# Fitting a nanobody to a SnoaL-like protein

The surface this nanobody covers combines helices and loops, with small hydrophobic side chains and exposed backbone near a histidine and a lysine. It belongs to a SnoaL-like domain-containing protein from Mycobacteriaceae.

Target sequence: MTENVVPAGLTALLDALHDHDAERASQHLADDIVLKSPIFADPFTGRGPATAVITHLLKAVDDFDHTDVFGGPDTFAVVLKLRAGDTEVEGVDIVHVNADGKIDAMTVQWRPLPAIVAVQNRLAPAVGVPVLTLTEAH

Starting nanobody: QVQLVETGGGLVQAGGSLRLSCATSGFTAEYYVMGWYRQAPGKERELVASINIRGNTKYADSVKGRFTISRDNAKNTISLEMNSLKPDDTAVYYCNIDGGDDDEEDNWGQGTQVTVSS

Folding the sequences together gives this model.
């Protein structure tokens, strides 16, 4: 059984997210990071746009915590949970850490869908994605 | 410390043009929605233009088609090109973070006076 060795840069990123410190989080992102949202196919590419998305996410949520990190040596699954008022989101971020110890890919995989939409609508105008309305079919 | 310094105002005839510039420091403006606001004497400050992190823009109806907001992230500056100016555009113009419904940033600069004469 292999121990879960988490790179220092990933630990520092997760600590910054917990502390709602987007500027500190940005220090651990690669310049060429690709950040994929849980809803829209168009990614945010580059440290500037990715940090801007993180900035607005952290403004939209009250709590951001991780519980577990799996994987390695370079790709990790971060189990997390966030809360915005009465809305709770849980999920997994798939994170790749490059040779310099920076995060260069982050794919956000969250649930449940209505909660993702509620949180994303809080930041949507700022980050240039559509506001969504969910309706049941039929 | 957060600083926002507006320049480029002045006196101009109706129909004329001005270009305002906002130099920002103490924060990374690229990460925020940025706005130009104006305040005429005896009136509330109003947002006239905003630009989000992807470059999408919004304008107050009173300035649509006449004003253009832009940003230069490398220089940490926000600009407002104002064309076809009207006397009703007379105000002190300010830049700031556009915090949406809640005015989360309270770091107003001195602004720059724009006066449009007929």
């Amino acid at each position: 059984m292999t121990e879960n060795v988490v790179p220092a840069g990933l630990t520092a990123l997760l600590d910054a997210l917990h502390d709602h410190d987007a500027e500190r989080a940005s220090q651990h992102l690669a310049d060429d990071i690709v950040l994929k949202s849980p809803i829209f196919a168009d990614p945010f590419t580059g440290r500037g746009p990715a940090t801007a998305v993180i900035t607005h996410l952290l403004k939209a949520v009250d709590d951001f915590d991780h519980t577990d990190v799996f994987g390695g040596p370079d790709t990790f699954a971060v189990v997390l949970k966030l809360r915005a008022g009465d809305t709770e989101v849980e999920g997994v971020d798939i994170v790749h850490v490059n040779a310099d110890g920076k995060i260069d890919a982050m794919t956000v995989q969250w649930r449940p869908l209505p909660a993702i939409v509620a949180v994303q609508n809080r930041l949507a105008p700022a980050v240039g994605v559509p506001v969504l309305t969910l309706t049941e079919a039929h | 410390q957060v600083q926002l310094v507006e320049t480029g105002g002045g006196l101009v005839q109706a129909g004329g043009s001005l270009r305002l510039s906002c130099a920002t420091s103490g924060f990374t403006a690229e990460y925020y929605v940025m706005g130009w606001y104006r305040q005429a004497p005896g009136k509330e400050r109003e947002l006239v233009a905003s630009i989000n992190i992807r470059g999408n823009t919004k304008y107050a109806d009173s300035v649509k088609g006449r004003f253009t907001i832009s940003r230069d992230n490398a220089k940490n500056t926000i600009s407002l090109e104002m064309n076809s100016l009207k006397p009703d555009d007379t105000a002190v113009y300010y830049c700031n973070i556009d915090g949406g419904d809640d005015d989360e940033e309270d770091n107003w600069g001195q602004g720059t006076q724009v006066t449009v004469s007929s």

Every structure and every gain or loss in binding described here is a computed prediction, unconfirmed by experiment. Residues are numbered sequentially along each chain, without an antibody numbering scheme.

The nanobody initially makes most of its contacts through its CDR1 and CDR2 loops, while E104 in CDR3 forms a salt bridge with target K59. Each step mutates the baseline, meaning the best nanobody so far.

## 1. Y32F and I53L

Binder Y32 rests on target T55, while I53 touches target A52 and V127 and shares a backbone hydrogen bond with A126. What do these conservative mutations do?

Result: The predicted effect is strongly negative. No reliable binding pose emerges, so contacts cannot show whether the lost hydroxyl or the altered branching matters more.

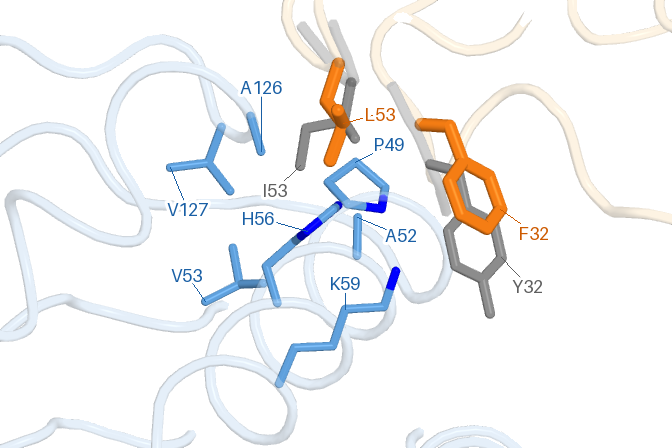
I53L and Y32F near target A52, H56 and V127, with old side chains gray, new ones orange and target residues blue. Dashes in these pictures mark polar contacts in a single prediction; the text follows the consensus of the predictions, so the two can differ.

## 2. Y31V, N52G, I53V and G99Y

Binder Y31 contacts target G48, T51, A52 and H56, N52 and I53 meet the target's P125–V127 stretch, and G99 has no steady partner. What if three side chains shrink and one grows?

Result: A large negative effect is predicted. The pose is uncertain, and no single mutation can be blamed.

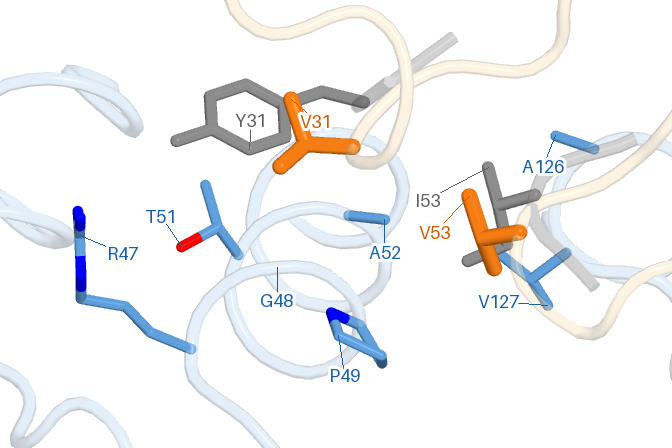
Y31V and I53V beside target G48, T51, A52 and V127.

## 3. E30I, N52Q, I53K and R54D

Binder E30 grazes the target, N52 hydrogen-bonds to target P125's backbone, and I53 makes hydrophobic contacts. Binder R54 bonds to target P43's backbone and leans on F44. How does redistributing charge play out?

Result: The prediction is sharply negative, with no dependable pose. Lysine may be poorly suited to hydrophobic neighbors, but it is only one of four changes.

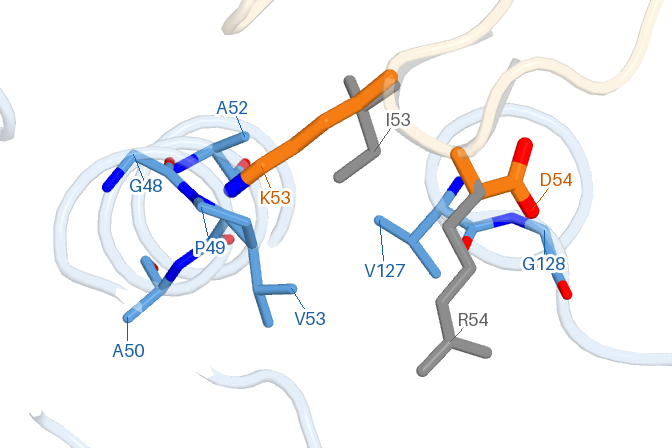
I53K and R54D laid onto the baseline pose near target P49, A52 and V127.

## 4. Y32E and G99Q

Binder Y32 still lies against target T55, and G99 lacks a lasting contact. What happens with an acid and an amide in their places?

Result: The predicted effect is positive, and both mutations enter the baseline. E32 forms a salt bridge with target K59, which Q99 just brushes. Charge pairing plausibly helps, though neither mutation is tested alone.

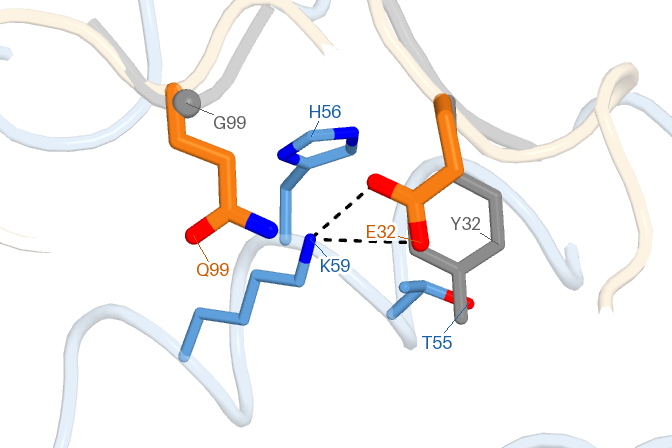
Y32E and G99Q with target T55, H56 and K59.

## 5. E32Y, V33L, I53V and G100N

Binder E32 pairs with target K59, V33 touches target A126, I53 sits against target A52 and V127, and G100 has no steady partner. What follows from changing all three loops?

Result: The predicted effect is positive, so all four mutations carry forward. The pose shifts. Y32 now rests on target H56 and hydrogen-bonds to K59, while L33 touches target G128 and makes a backbone bond with A126. Binder V53 nestles against target F44, A52 and V127, bonding to V127's backbone. N100 finds no steady contact.

Elsewhere, Y31 gains a hydrogen bond to target E23, and N52 moves from target P125 and A126 to G128. The overall fit probably makes up for the lost salt bridge.

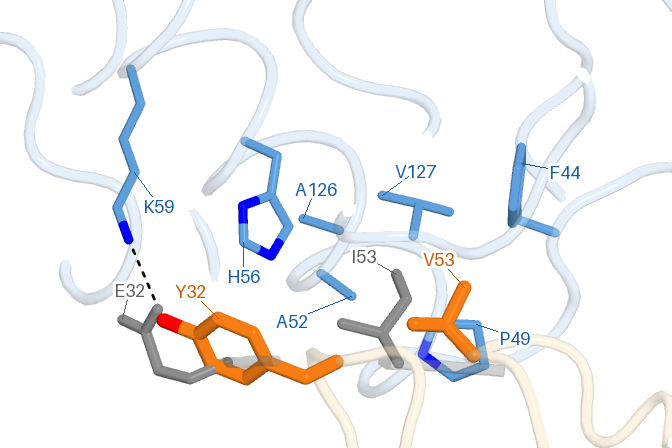
I53V and E32Y among target F44, A52, H56, K59 and V127.

## 6. L33V

Binder L33 touches target G128 and shares a backbone bond with A126. What does returning to valine do?

Result: The predicted effect is large and negative, so leucine stays. V33 merely rests on target A126, and binder Y31, Y32 and N52 lose their hydrogen bonds to target E23, K59 and G128, respectively. Leucine's longer reach seems to support the pose that allows these bonds.

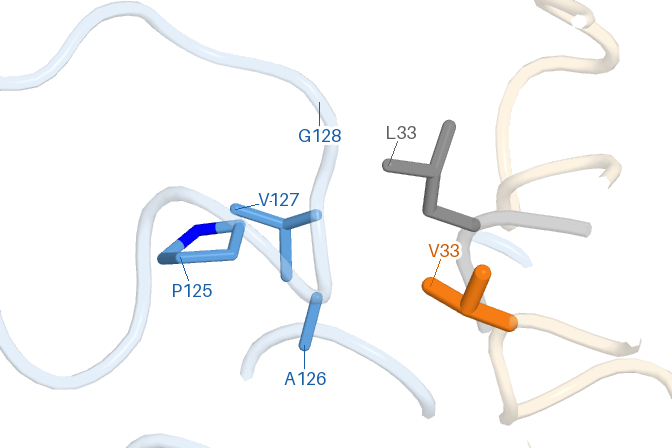
L33V beside target P125, A126, V127 and G128.

## 7. E30K and Y32K

Binder E30 lies against target G48, and Y32 engages target H56 and K59. How do two lysines fare?

Result: The prediction turns strongly negative, and the pose is unresolved. Repulsion from target K59 and lost aromatic packing are possible causes.

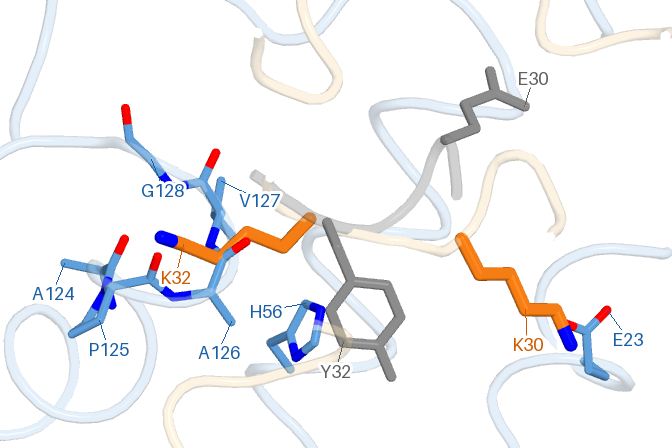
Y32K and E30K laid onto the baseline pose near target E23, H56 and A126.

## 8. Y32Q and V53I

Binder Y32 contacts target H56 and K59, while binder V53 fits against target F44, A52 and V127. What comes of removing a ring and adding a carbon?

Result: A strongly negative effect is predicted, without a trustworthy pose. Earlier baselines accommodate isoleucine, so either the shifted fit leaves less room or glutamine is costly; the pair cannot be separated.

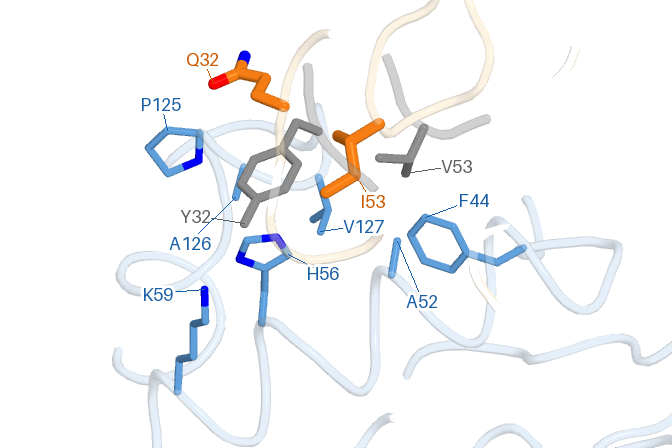
V53I and Y32Q with target F44, A52, H56 and K59.

## 9. E30Q and Y31T

Binder E30 touches target G48. Y31 covers target G48, T51 and A52 and hydrogen-bonds to E23 and H56. What happens with glutamine and threonine here?

Result: The predicted effect is heavily negative, and no clear pose forms. Threonine probably cannot span tyrosine's contacts, although E30Q may contribute.

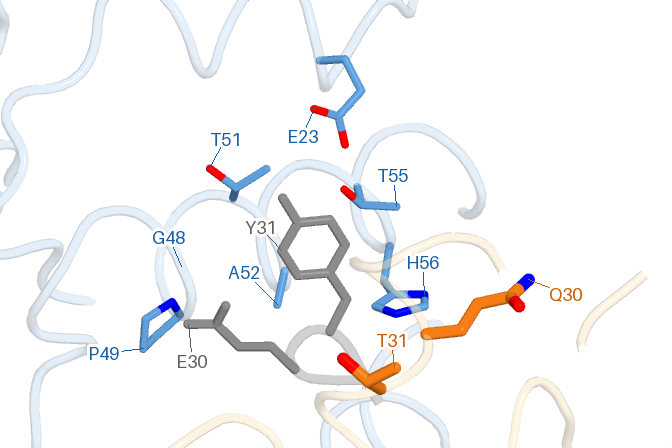
Y31T and E30Q laid onto the baseline pose by target E23, G48, T51 and A52.

## 10. Y31K, N52Y, R54I and N100R

Binder Y31 reaches target E23, N52 bonds to target G128's backbone, and R54 bonds to the backbone of target D42 and P43. N100 has no steady partner. How does this combination compare?

Result: Its predicted effect is strongly negative, leaving the placement uncertain. Isoleucine cannot supply arginine's side-chain hydrogen bonds, one possible cost among several.

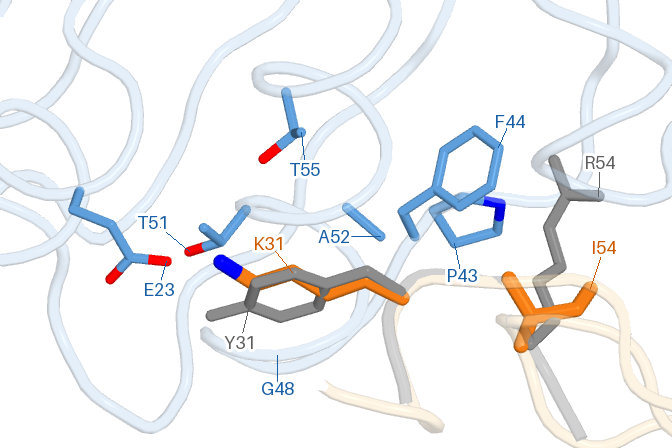
Y31K and R54I laid onto the baseline pose near target E23, P43, F44 and T51.

## 11. Y32F, N52F, R54G and N100D

Binder Y32, N52 and R54 hydrogen-bond to target K59, G128 and the D42–P43 backbone, respectively, while N100 remains unengaged. What if the first three become nonpolar and the last acidic?

Result: The prediction is negative by a wide margin, with no settled pose. Removing three hydrogen-bonding side chains together is a plausible cause.

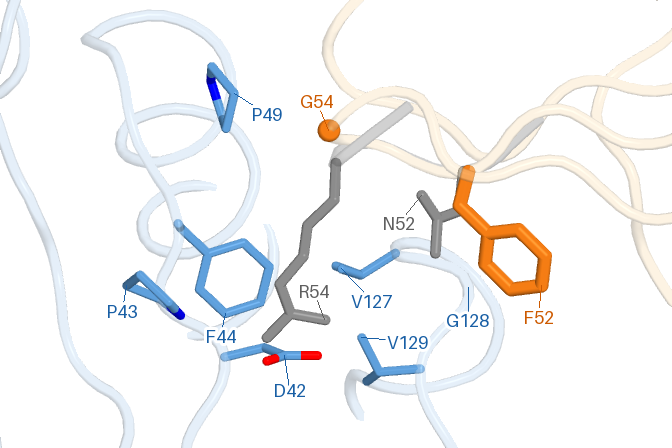
N52F and R54G laid onto the baseline pose beside target D42, P43, F44 and G128.

## 12. D98Q

Binder D98, in CDR3, makes no steady target contact. What does a longer, neutral side chain change?

Result: The predicted effect is positive, and Q98 joins the baseline. It rests against target P125, while binder Y32, V53 and N100 gain contacts with target A126, P49 and L123, respectively. An amide is likely easier to place beside proline than a charged carboxylate, letting the loops settle closer.

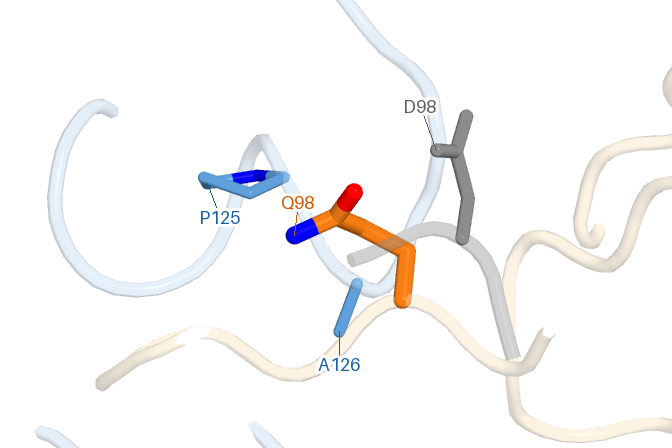
D98Q next to target P125 and A126.

## 13. Y31P and L33Y

Binder Y31 lies across target G48, T51 and A52, and L33 meets target A126 and G128. How does CDR1 respond to a proline and a relocated ring?

Result: A large negative effect is predicted, and no pose is convincing. Proline may distort the loop, or tyrosine may crowd the target backbone.

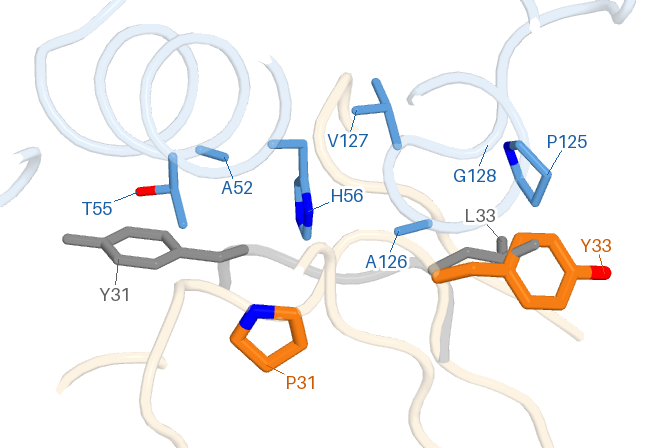
Y31P and L33Y laid onto the baseline pose near target A52, H56, A126 and G128.

## 14. V53E

Binder V53 is surrounded by target F44, P49, A52 and V127. What does glutamate do there?

Result: The predicted effect is strongly negative, and this mutation alone leaves no reliable pose. A carboxylate in this hydrophobic hollow would probably shed water without finding a compensating charge.

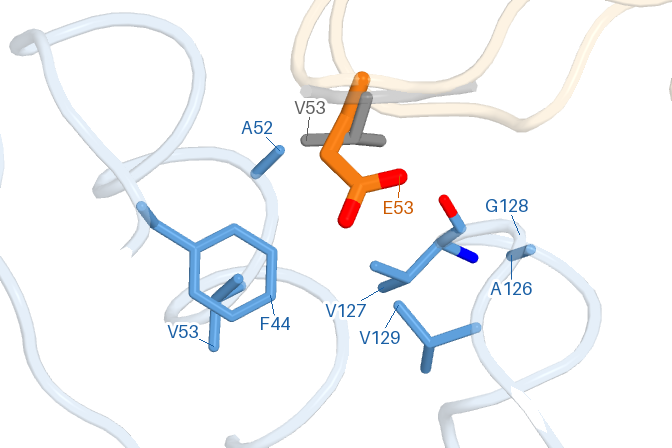
Binder V53E laid onto the baseline pose among target F44, A52 and V127.

## 15. L33V, R54L, Q98E and N100L

Binder L33 meets target A126 and G128, R54 holds the target's D42–F44 loop, and Q98 touches target P125. In this baseline, N100 lies against target R122, L123 and A126, hydrogen-bonding to H56 and the A126 backbone. What does replacing all four do?

Result: The prediction is sharply negative, and the pose shifts. V33 touches target V127, L54 keeps only target F44, E98 loses steady contact, and L100 grazes target K59. Binder Y31, Y32 and V53 each lose a contact too. The damage appears widespread, though only L33V has been unfavorable on its own.

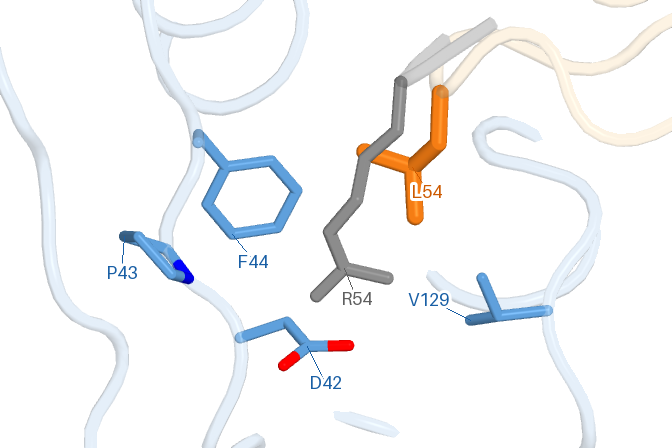
R54L with target D42, P43, F44 and V129.

## 16. E30S, Y31R, Y32W and N100I

Binder E30, Y31 and Y32 line the target from G48 to K59, while N100 links target H56 and A126. How does remodeling both patches turn out?

Result: The predicted effect is very negative. With the pose undetermined, contacts offer no explanation.

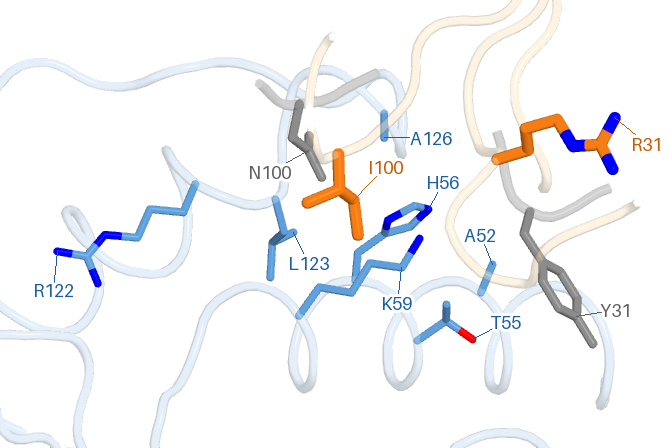
N100I and Y31R laid onto the baseline pose near target A52, H56, L123 and A126.

## 17. N52L and R54H

Binder N52 bonds to the target backbone at G128, and R54 does so at D42 and P43. What happens with leucine and histidine instead?

Result: A strongly negative effect is predicted, with no dependable pose. Leucine's side chain cannot hydrogen-bond and histidine is shorter than arginine, so both attachments may suffer.

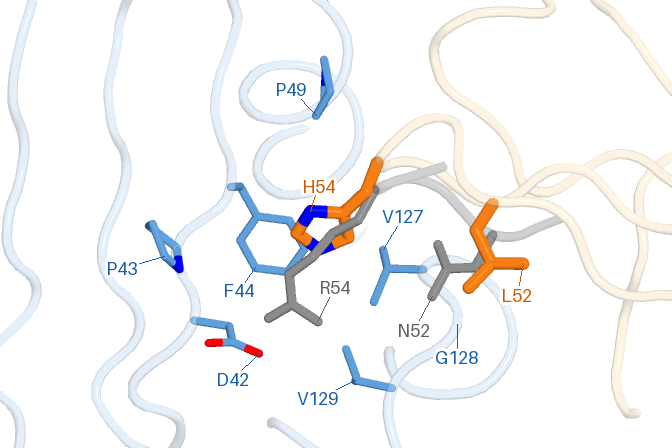
R54H and N52L near target D42, P43, F44 and G128.

## What this target wants

The best design is the baseline from step 12, carrying V33L, I53V, D98Q, G99Q and G100N. Their combined predicted effect is strongly positive relative to the start, with moderate confidence in the modeled interface.

Final nanobody: QVQLVETGGGLVQAGGSLRLSCATSGFTAEYYLMGWYRQAPGKERELVASINVRGNTKYADSVKGRFTISRDNAKNTISLEMNSLKPDDTAVYYCNIQQNDDDEEDNWGQGTQVTVSS

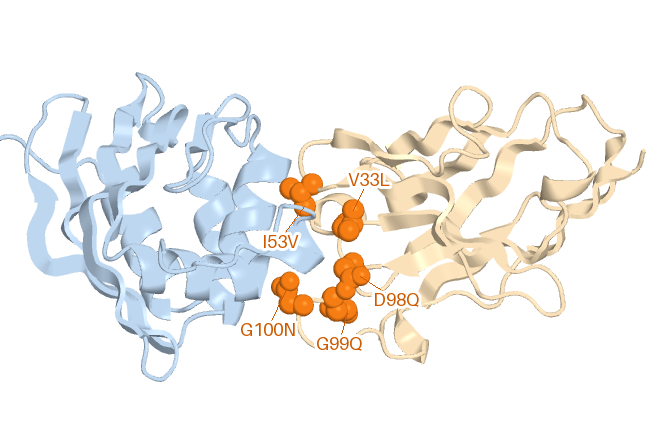
The final complex, with the target pale blue, the binder pale orange and side chains that differ from the start as orange spheres.

In CDR1, the predictions favor tyrosines at 31 and 32, which combine packing with hydrogen bonds to target E23 and K59, and leucine over valine at 33. In CDR2, they favor a compact hydrophobic residue at 53, flanked by N52 and R54 bonding to exposed target backbone. In CDR3, they favor neutral amides, with Q98 against target P125 and N100 between target H56 and A126.

Single mutations support the choices at binder positions 33, 53 and 98; the rest depend on modeled contacts and combined changes. The predictions argue against charge at 53, an acid at 98, and combinations that strip out the CDR1 rings or the CDR2 hydrogen-bond donors.